# Side-chain choices in a minibinder against an EthD domain

The target is an EthD domain-containing protein from Mycobacteriales.

Target sequence: MSAAVLFAWSSPTSQETDAEFNQWYDTVHAPQVKEAIGTEVRLNRYLLSEPNADNAATVPRYLAVYEFSDTDVATAHAALMGAFKGRKFDMSPTIDSKAGSMQWYTPVQ

Starting minibinder: SEDIKEAIEAVKELIKLVEKNKPPKDKEKGFKKLRKAAEKLGNTPLFPRMLQALYMFEQPDPSKRDFMIMFLYALLAKLEQ

Predicted structure:
Amino acid sequence: MSAAVLFAWSSPTSQETDAEFNQWYDTVHAPQVKEAIGTEVRLNRYLLSEPNADNAATVPRYLAVYEFSDTDVATAHAALMGAFKGRKFDMSPTIDSKAGSMQWYTPVQ
Amino acid sequence: SEDIKEAIEAVKELIKLVEKNKPPKDKEKGFKKLRKAAEKLGNTPLFPRMLQALYMFEQPDPSKRDFMIMFLYALLAKLEQ
């Protein structure tokens, strides 16, 4: 089964909520995403680093890269949506509801 | 309360629209219900989250779809408490 990746963008509501947002993300949210996908999932998180200071965001922006190989995108996506519907996610008030996105990728071969 | 029940139904309708990629006219009806419920709730802990849901609904974006569904179900869970 080919490796697949979920790119999950998110941000805190402000600079002041950044620390609480990251603690929630790392200790509550990411484990719930991994549990929903249901296979071994490797997670790496990145802070957006804009080389041109004039373009820098005033609120931190984060990318979570969830990698998995024991299932495909369609199955992982359905499992994640099912976990949302099953109320298996505890969302923090520190997450900005307008700044998030999710994209699913497979390798180009 | 009746306002919370209306908000629950509005969020459920928004979820259906997003999941099925439905035409905008059904979005408009769900949007009006959510706005009305948000106005009645005032400064309750639920109001900021309902405003966030209104903004997510206004500008559908394929990259935002799964995030919107995640947030809407989380909002629904809070309303159902």

Every structure and binding effect described here is computed, not measured.

## Helix 4 near target H77 and W104

Q: Binder K64 hydrogen-bonds to the backbone of target K98 and G100. Binder D66 hydrogen-bonds to target H77 and W104 and touches M81 and M102. What do K64I and D66G do together?

A: They are predicted to weaken binding greatly, and the starting design remains the parent sequence. The mutant cannot be placed reliably on the target. Neither new side chain can form hydrogen bonds, and glycine may also loosen the helix.

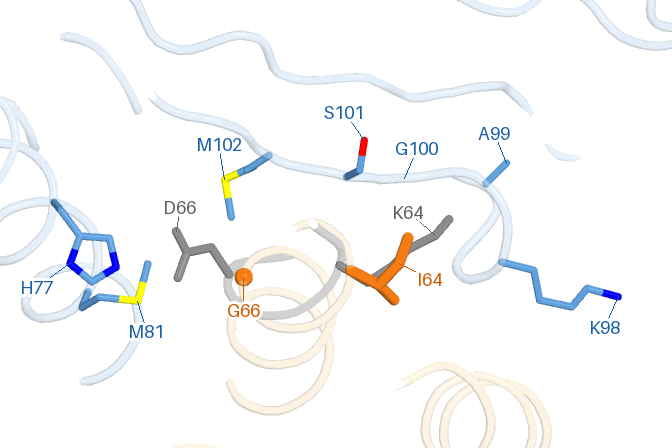
D66G and K64I near target H77, M81, K98 and G100, with old side chains gray, new ones orange and target residues blue. Dashes in these pictures mark polar contacts in a single prediction; the discussion ignores those that don't recur across predictions.

Q: Binder A74 rests against target M91. How does A74V fare with D66E, which lengthens the acid facing target H77 and W104?

A: This mutant is a far poorer predicted binder and is dropped. No dependable bound arrangement emerges, so crowding by the larger side chains is only a guess.

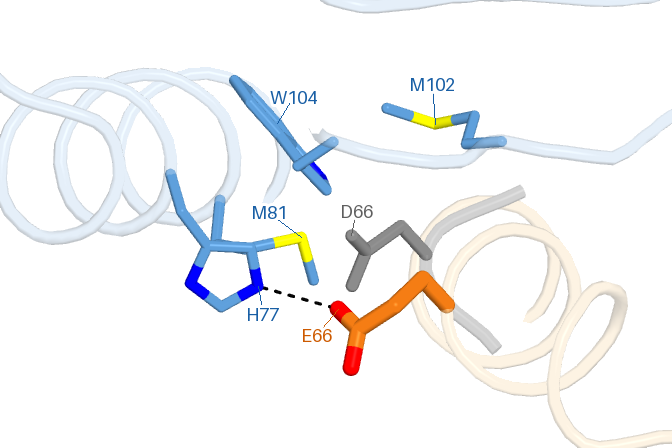
D66E beside target H77, M81, M102 and W104.

## The periphery

Q: Neither binder K12, in helix 1, nor P62, early in helix 4, touches the target consistently. What follows from K12E and P62Q?

A: The predicted effect is positive, and both replacements enter the parent sequence. Neither new residue makes a lasting target contact, so any cause is probably indirect, such as altered charge or backbone geometry.

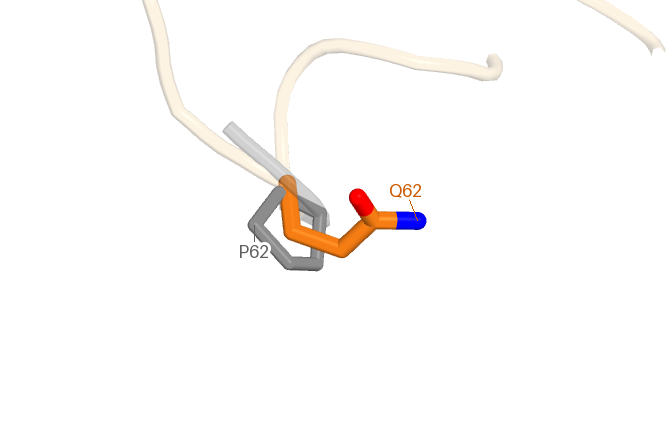
P62Q, with no target residue near enough to show.

## Helices 3 and 4 across the target surface

Q: Binder F71 lies against target M91 and S97, and binder Y73 against target F84 and K85. What happens with F71L and Y73K?

A: The pair is predicted to be strongly deleterious and is not kept. L71 retains its neighbors, but K73 turns to target M81 and bonds to its backbone. The binder shifts, and its R49 and Q52 lose hydrogen bonds to the target backbone at M91, P93 and I95. One or both rings may help seat the binder.

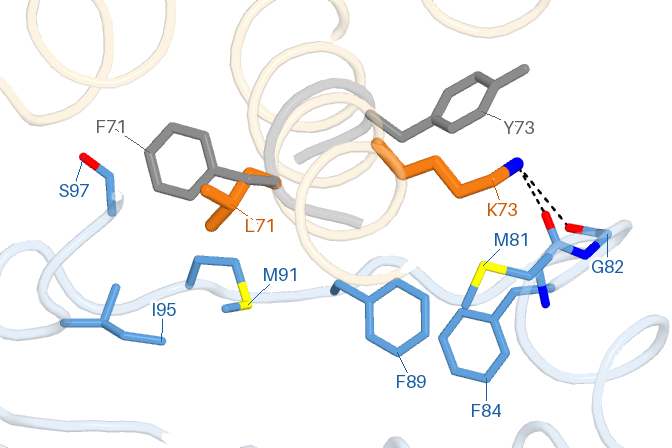
F71L and Y73K among target M81, F84, M91 and S97.

Q: Binder E58, in helix 3, forms a salt bridge with target K98. What if E58V accompanies D66E, opposite target H77 and W104?

A: Binding is predicted to weaken, so the parent sequence stands. V58 touches target K98 without pairing charges. E66 keeps its hydrogen bonds but leaves target M102, and nearby binder residues lose contact with target M81, S101 and Q103. The longer acid may push helix 4 outward.

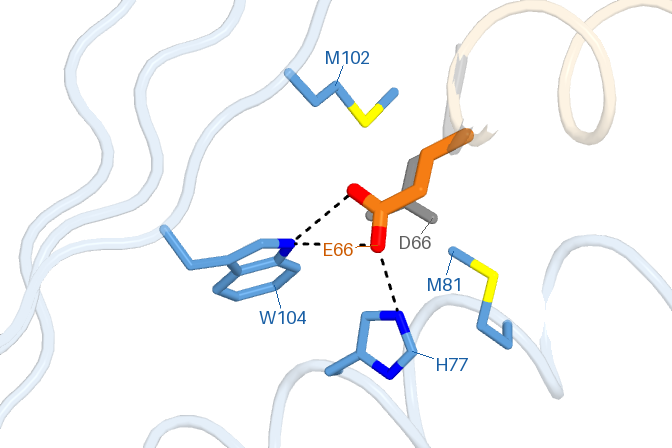
D66E with target H77, M81, M102 and W104.

Q: Binder R49 hydrogen-bonds to the backbone of target M91, and binder L76 leans on target R87. How do R49K and L76Y fare?

A: The predicted effect is strongly negative, and neither is retained. The model finds no trustworthy placement. Lysine may fail to reproduce arginine's bonding, or tyrosine may be too bulky.

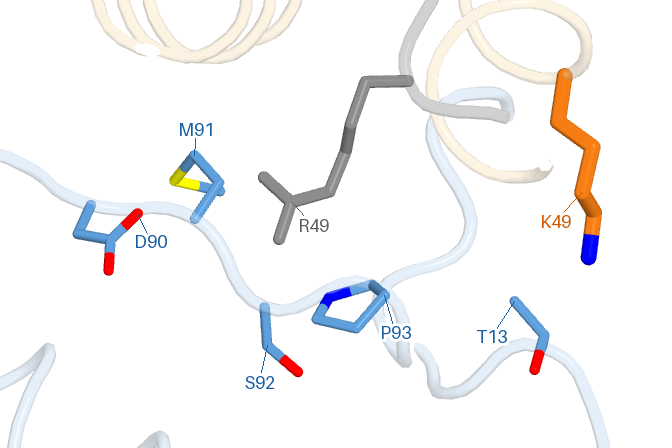
R49K laid onto the earlier design's pose, near target D90, M91, S92 and P93.

Q: E58Q removes the charge that pairs with target K98 while staying polar. What does it do alongside D66E, again facing target H77 and W104?

A: The mutant is a poorer predicted binder and is set aside. Q58 makes no persistent contact, and E66 keeps its hydrogen bonds. Packing between binder positions 66, 67 and 69 and target M102, S101 and M81, respectively, disappears again. The repetition points toward D66E, although both mutants also lose the salt bridge.

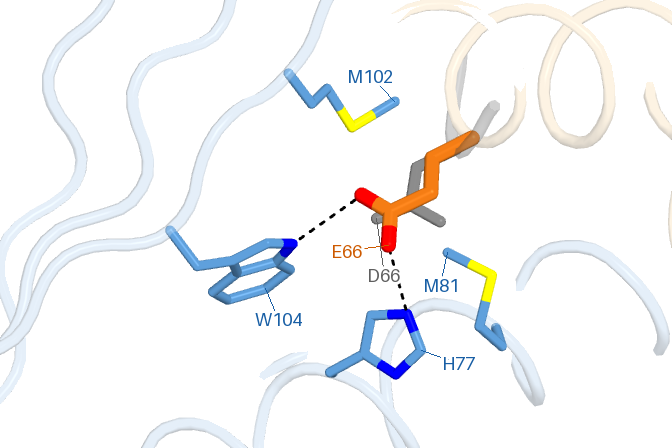
D66E facing target H77, M81, M102 and W104.

Q: Binder F71 contacts target M91 and S97, while binder L76 contacts target R87. What comes of F71Y with L76F?

A: They are predicted to weaken binding sharply and are discarded. Both keep their partners, and binder E12 and E19 gain salt bridges to target R87 and K85. However, binder R49 and Q52 again lose their bonds to the target backbone, suggesting that new charge pairs cannot make up for unseating helix 3.

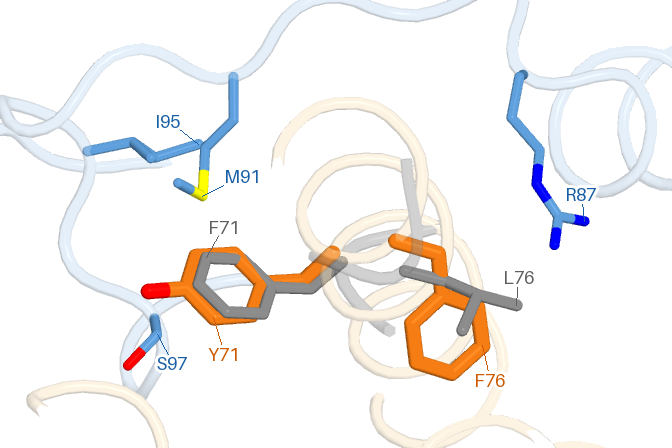
F71Y and L76F near target R87, M91, I95 and S97.

## The two ends of the interface

Q: Binder Y55 touches target K98, and binder A77 touches target R87. What is the effect of Y55N and A77K?

A: The pair is predicted to be beneficial and joins the parent sequence. N55 still meets target K98. K77 lies along target R87, bonds to its backbone and forms a salt bridge with D90, while binder M70 gains contact with target F89. Lysine's reach and charge offer a plausible explanation, though Y55N may contribute.

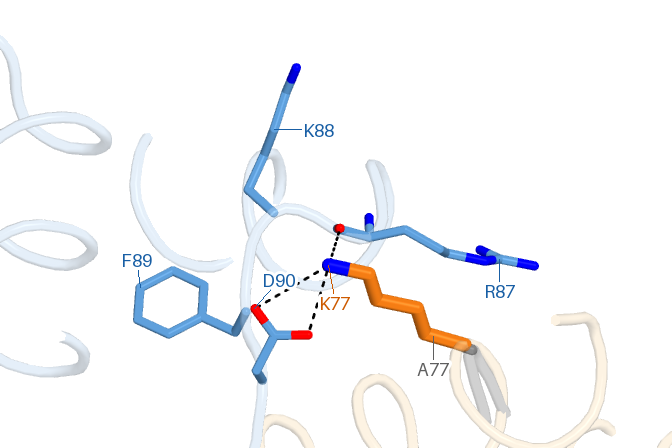
A77K beside target R87, K88, F89 and D90.

Q: Binder M56 sits against target S97. Binder S63 shares a backbone-to-backbone hydrogen bond with target M102 and touches Q103. What do M56L and S63N bring?

A: This mutant is a better predicted binder and becomes the parent sequence. Both positions keep their contacts, and binder E58 loses its salt bridge to target K98. The contacts do not explain the gain.

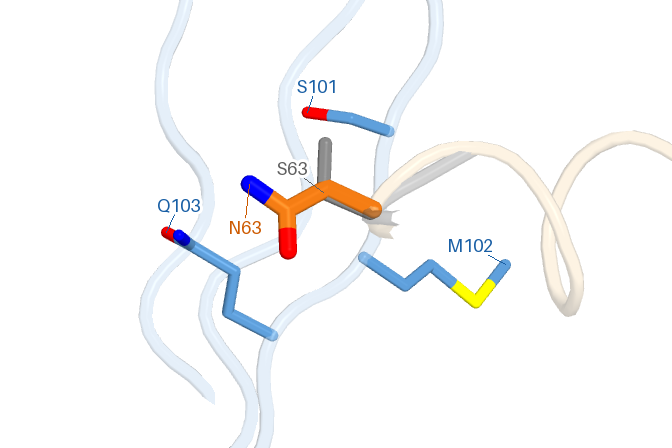
S63N alongside target S101, M102 and Q103.

## The loop before helix 4 and its surroundings

Q: Binder F67 nestles among target I95, S97, G100 and S101, whereas binder loop residue Q59 has no regular partner. How does a mutant with Q59I and F67S compare?

A: Its predicted effect is negative, leaving the parent sequence unchanged. I59 stays unengaged, and S67 reaches only target G100. Binder F71 picks up target I95, but binder M70 loses target F89. Serine probably leaves unfilled the space that the ring occupies.

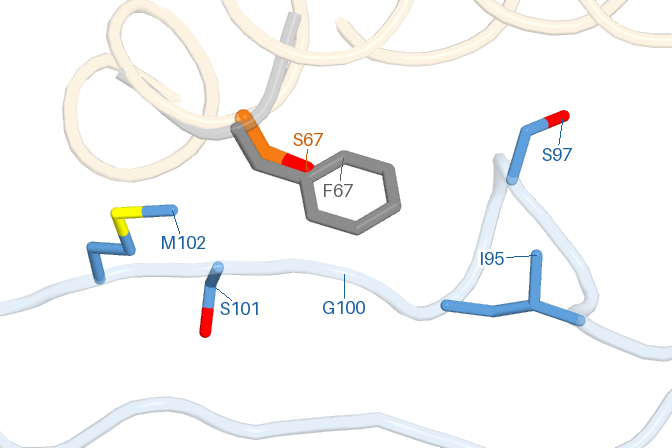
F67S among target I95, S97, G100 and S101.

Q: Binder E19, in helix 1, and P60, in the loop, both lack stable target contacts. What results from E19D and P60V?

A: They are predicted to be deleterious and are not adopted. Neither new residue engages the target. Binder K64 and Y73 gain contacts with target G100 and R87, while binder I69 and M70 lose target M81 and F89. Aspartate's lower helix propensity or a more flexible loop could be responsible.

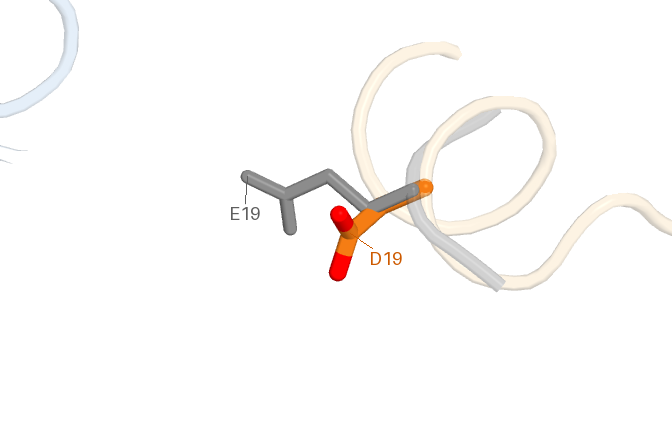
E19D, with no target residue within drawing range.

## The face of helix 4

Q: Binder D66 bonds to target H77 and W104, and binder K77 engages target R87 and D90. What happens with D66R and K77R?

A: The mutant is a much poorer predicted binder and is dropped. R77 preserves lysine's interactions. R66 trades the acid's hydrogen bonds for one to the backbone of target M102, and packing against target M81 and F89 is lost. A long, positive side chain at 66 is the likelier cause.

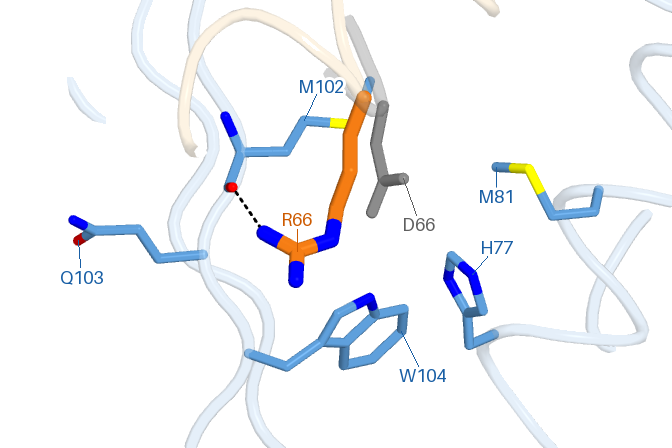
D66R near target H77, M81, M102 and W104.

Q: Binder M70 is surrounded by target H29, F84, F89, M91 and M102, and binder K77 bonds to target R87 and D90. How do M70E and K77F fare?

A: They are predicted to weaken binding, and neither is kept. E70 touches only target F84 and M91. F77 rests on target R87 without polar bonds, although binder K78 takes over the bridge to target D90. A charge probably suits the largely hydrophobic pocket around position 70 poorly.

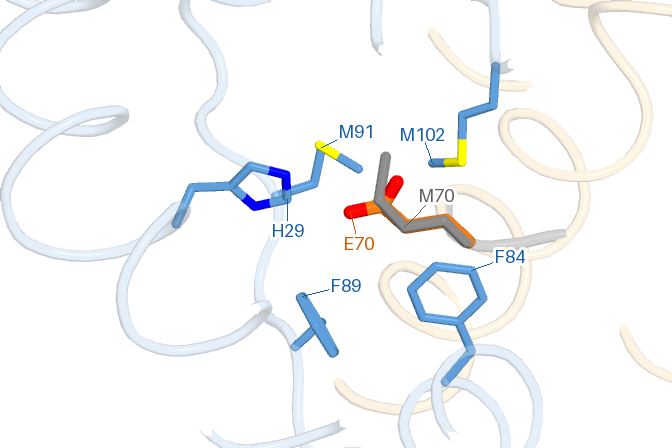
M70E amid target H29, F84, F89, M91 and M102.

Q: Binder Y73 covers target F84 and K85. What if Y73E comes with K77A, which shortens the side chain reaching target R87 and D90?

A: The predicted effect is negative, so the parent sequence holds. E73 keeps its neighbors, and both it and binder E19 form salt bridges with target K85. A77 loses touch with the target, and binder M70 loses target F89. The new bridges apparently do not offset removing the ring, the lysine or both.

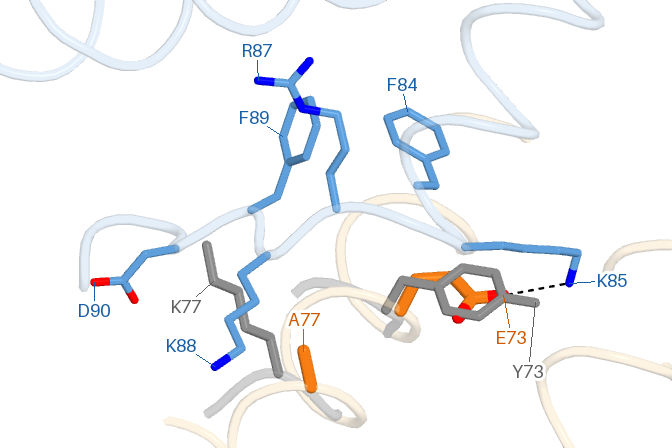
Y73E and K77A beside target F84, K85, R87 and D90.

## Helix 3 near target S97 and K98

Q: Binder L56 touches target S97, and binder E58 touches target K98. What do L56M and E58H do?

A: The pair is predicted to be deleterious and is not carried forward. Both contacts persist, and binder K64 gains a bond to the backbone of target G100, leaving the decline unexplained.

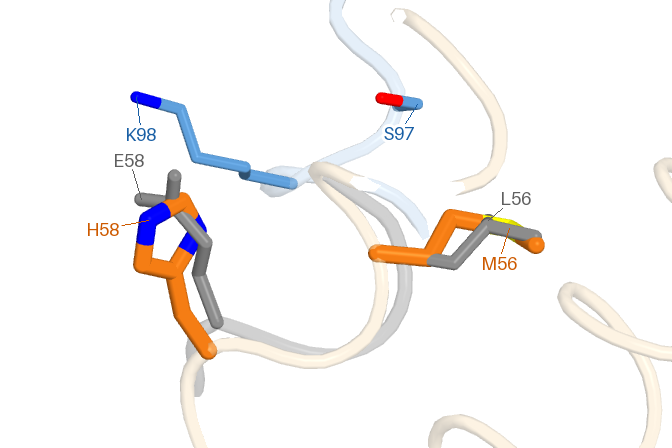
L56M and E58H next to target S97 and K98.

## The whole interface

The best design carries K12E, Y55N, M56L, P62Q, S63N and A77K, and is a far better predicted binder than the start.

Final sequence: SEDIKEAIEAVEELIKLVEKNKPPKDKEKGFKKLRKAAEKLGNTPLFPRMLQALNLFEQPDQNKRDFMIMFLYALLKKLEQ

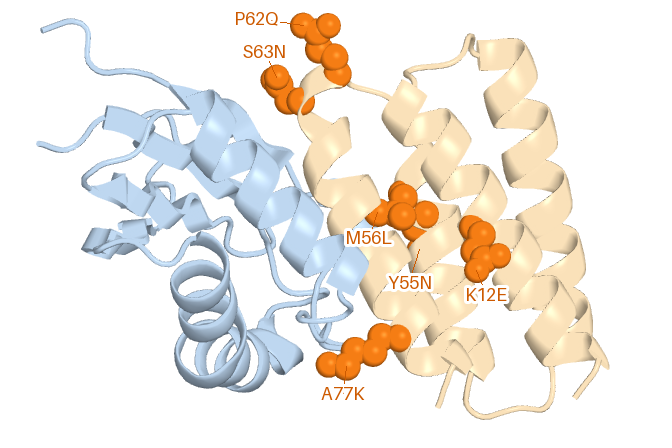
The final complex, with the target pale blue, the binder pale orange and side chains that differ from the start as orange spheres.

Because replacements come in pairs, preferences at single positions are inferences. On binder helix 4, the predictions favor a short acid at 66 for target H77 and W104, hydrophobic methionine at 70, and aromatic F67, F71 and Y73. They also favor a long, positive side chain at 77 for target D90 and the backbone of R87. On helix 3, they favor keeping R49 and Q52 bonded to the target backbone, with leucine at 56 and glutamate at 58.

The predictions disfavor removing or lengthening the acid at binder position 66, shrinking 67, charging 70 or 73, and placing aromatic rings at 76. They also argue against adding salt bridges at the cost of central packing or bonds to the target backbone.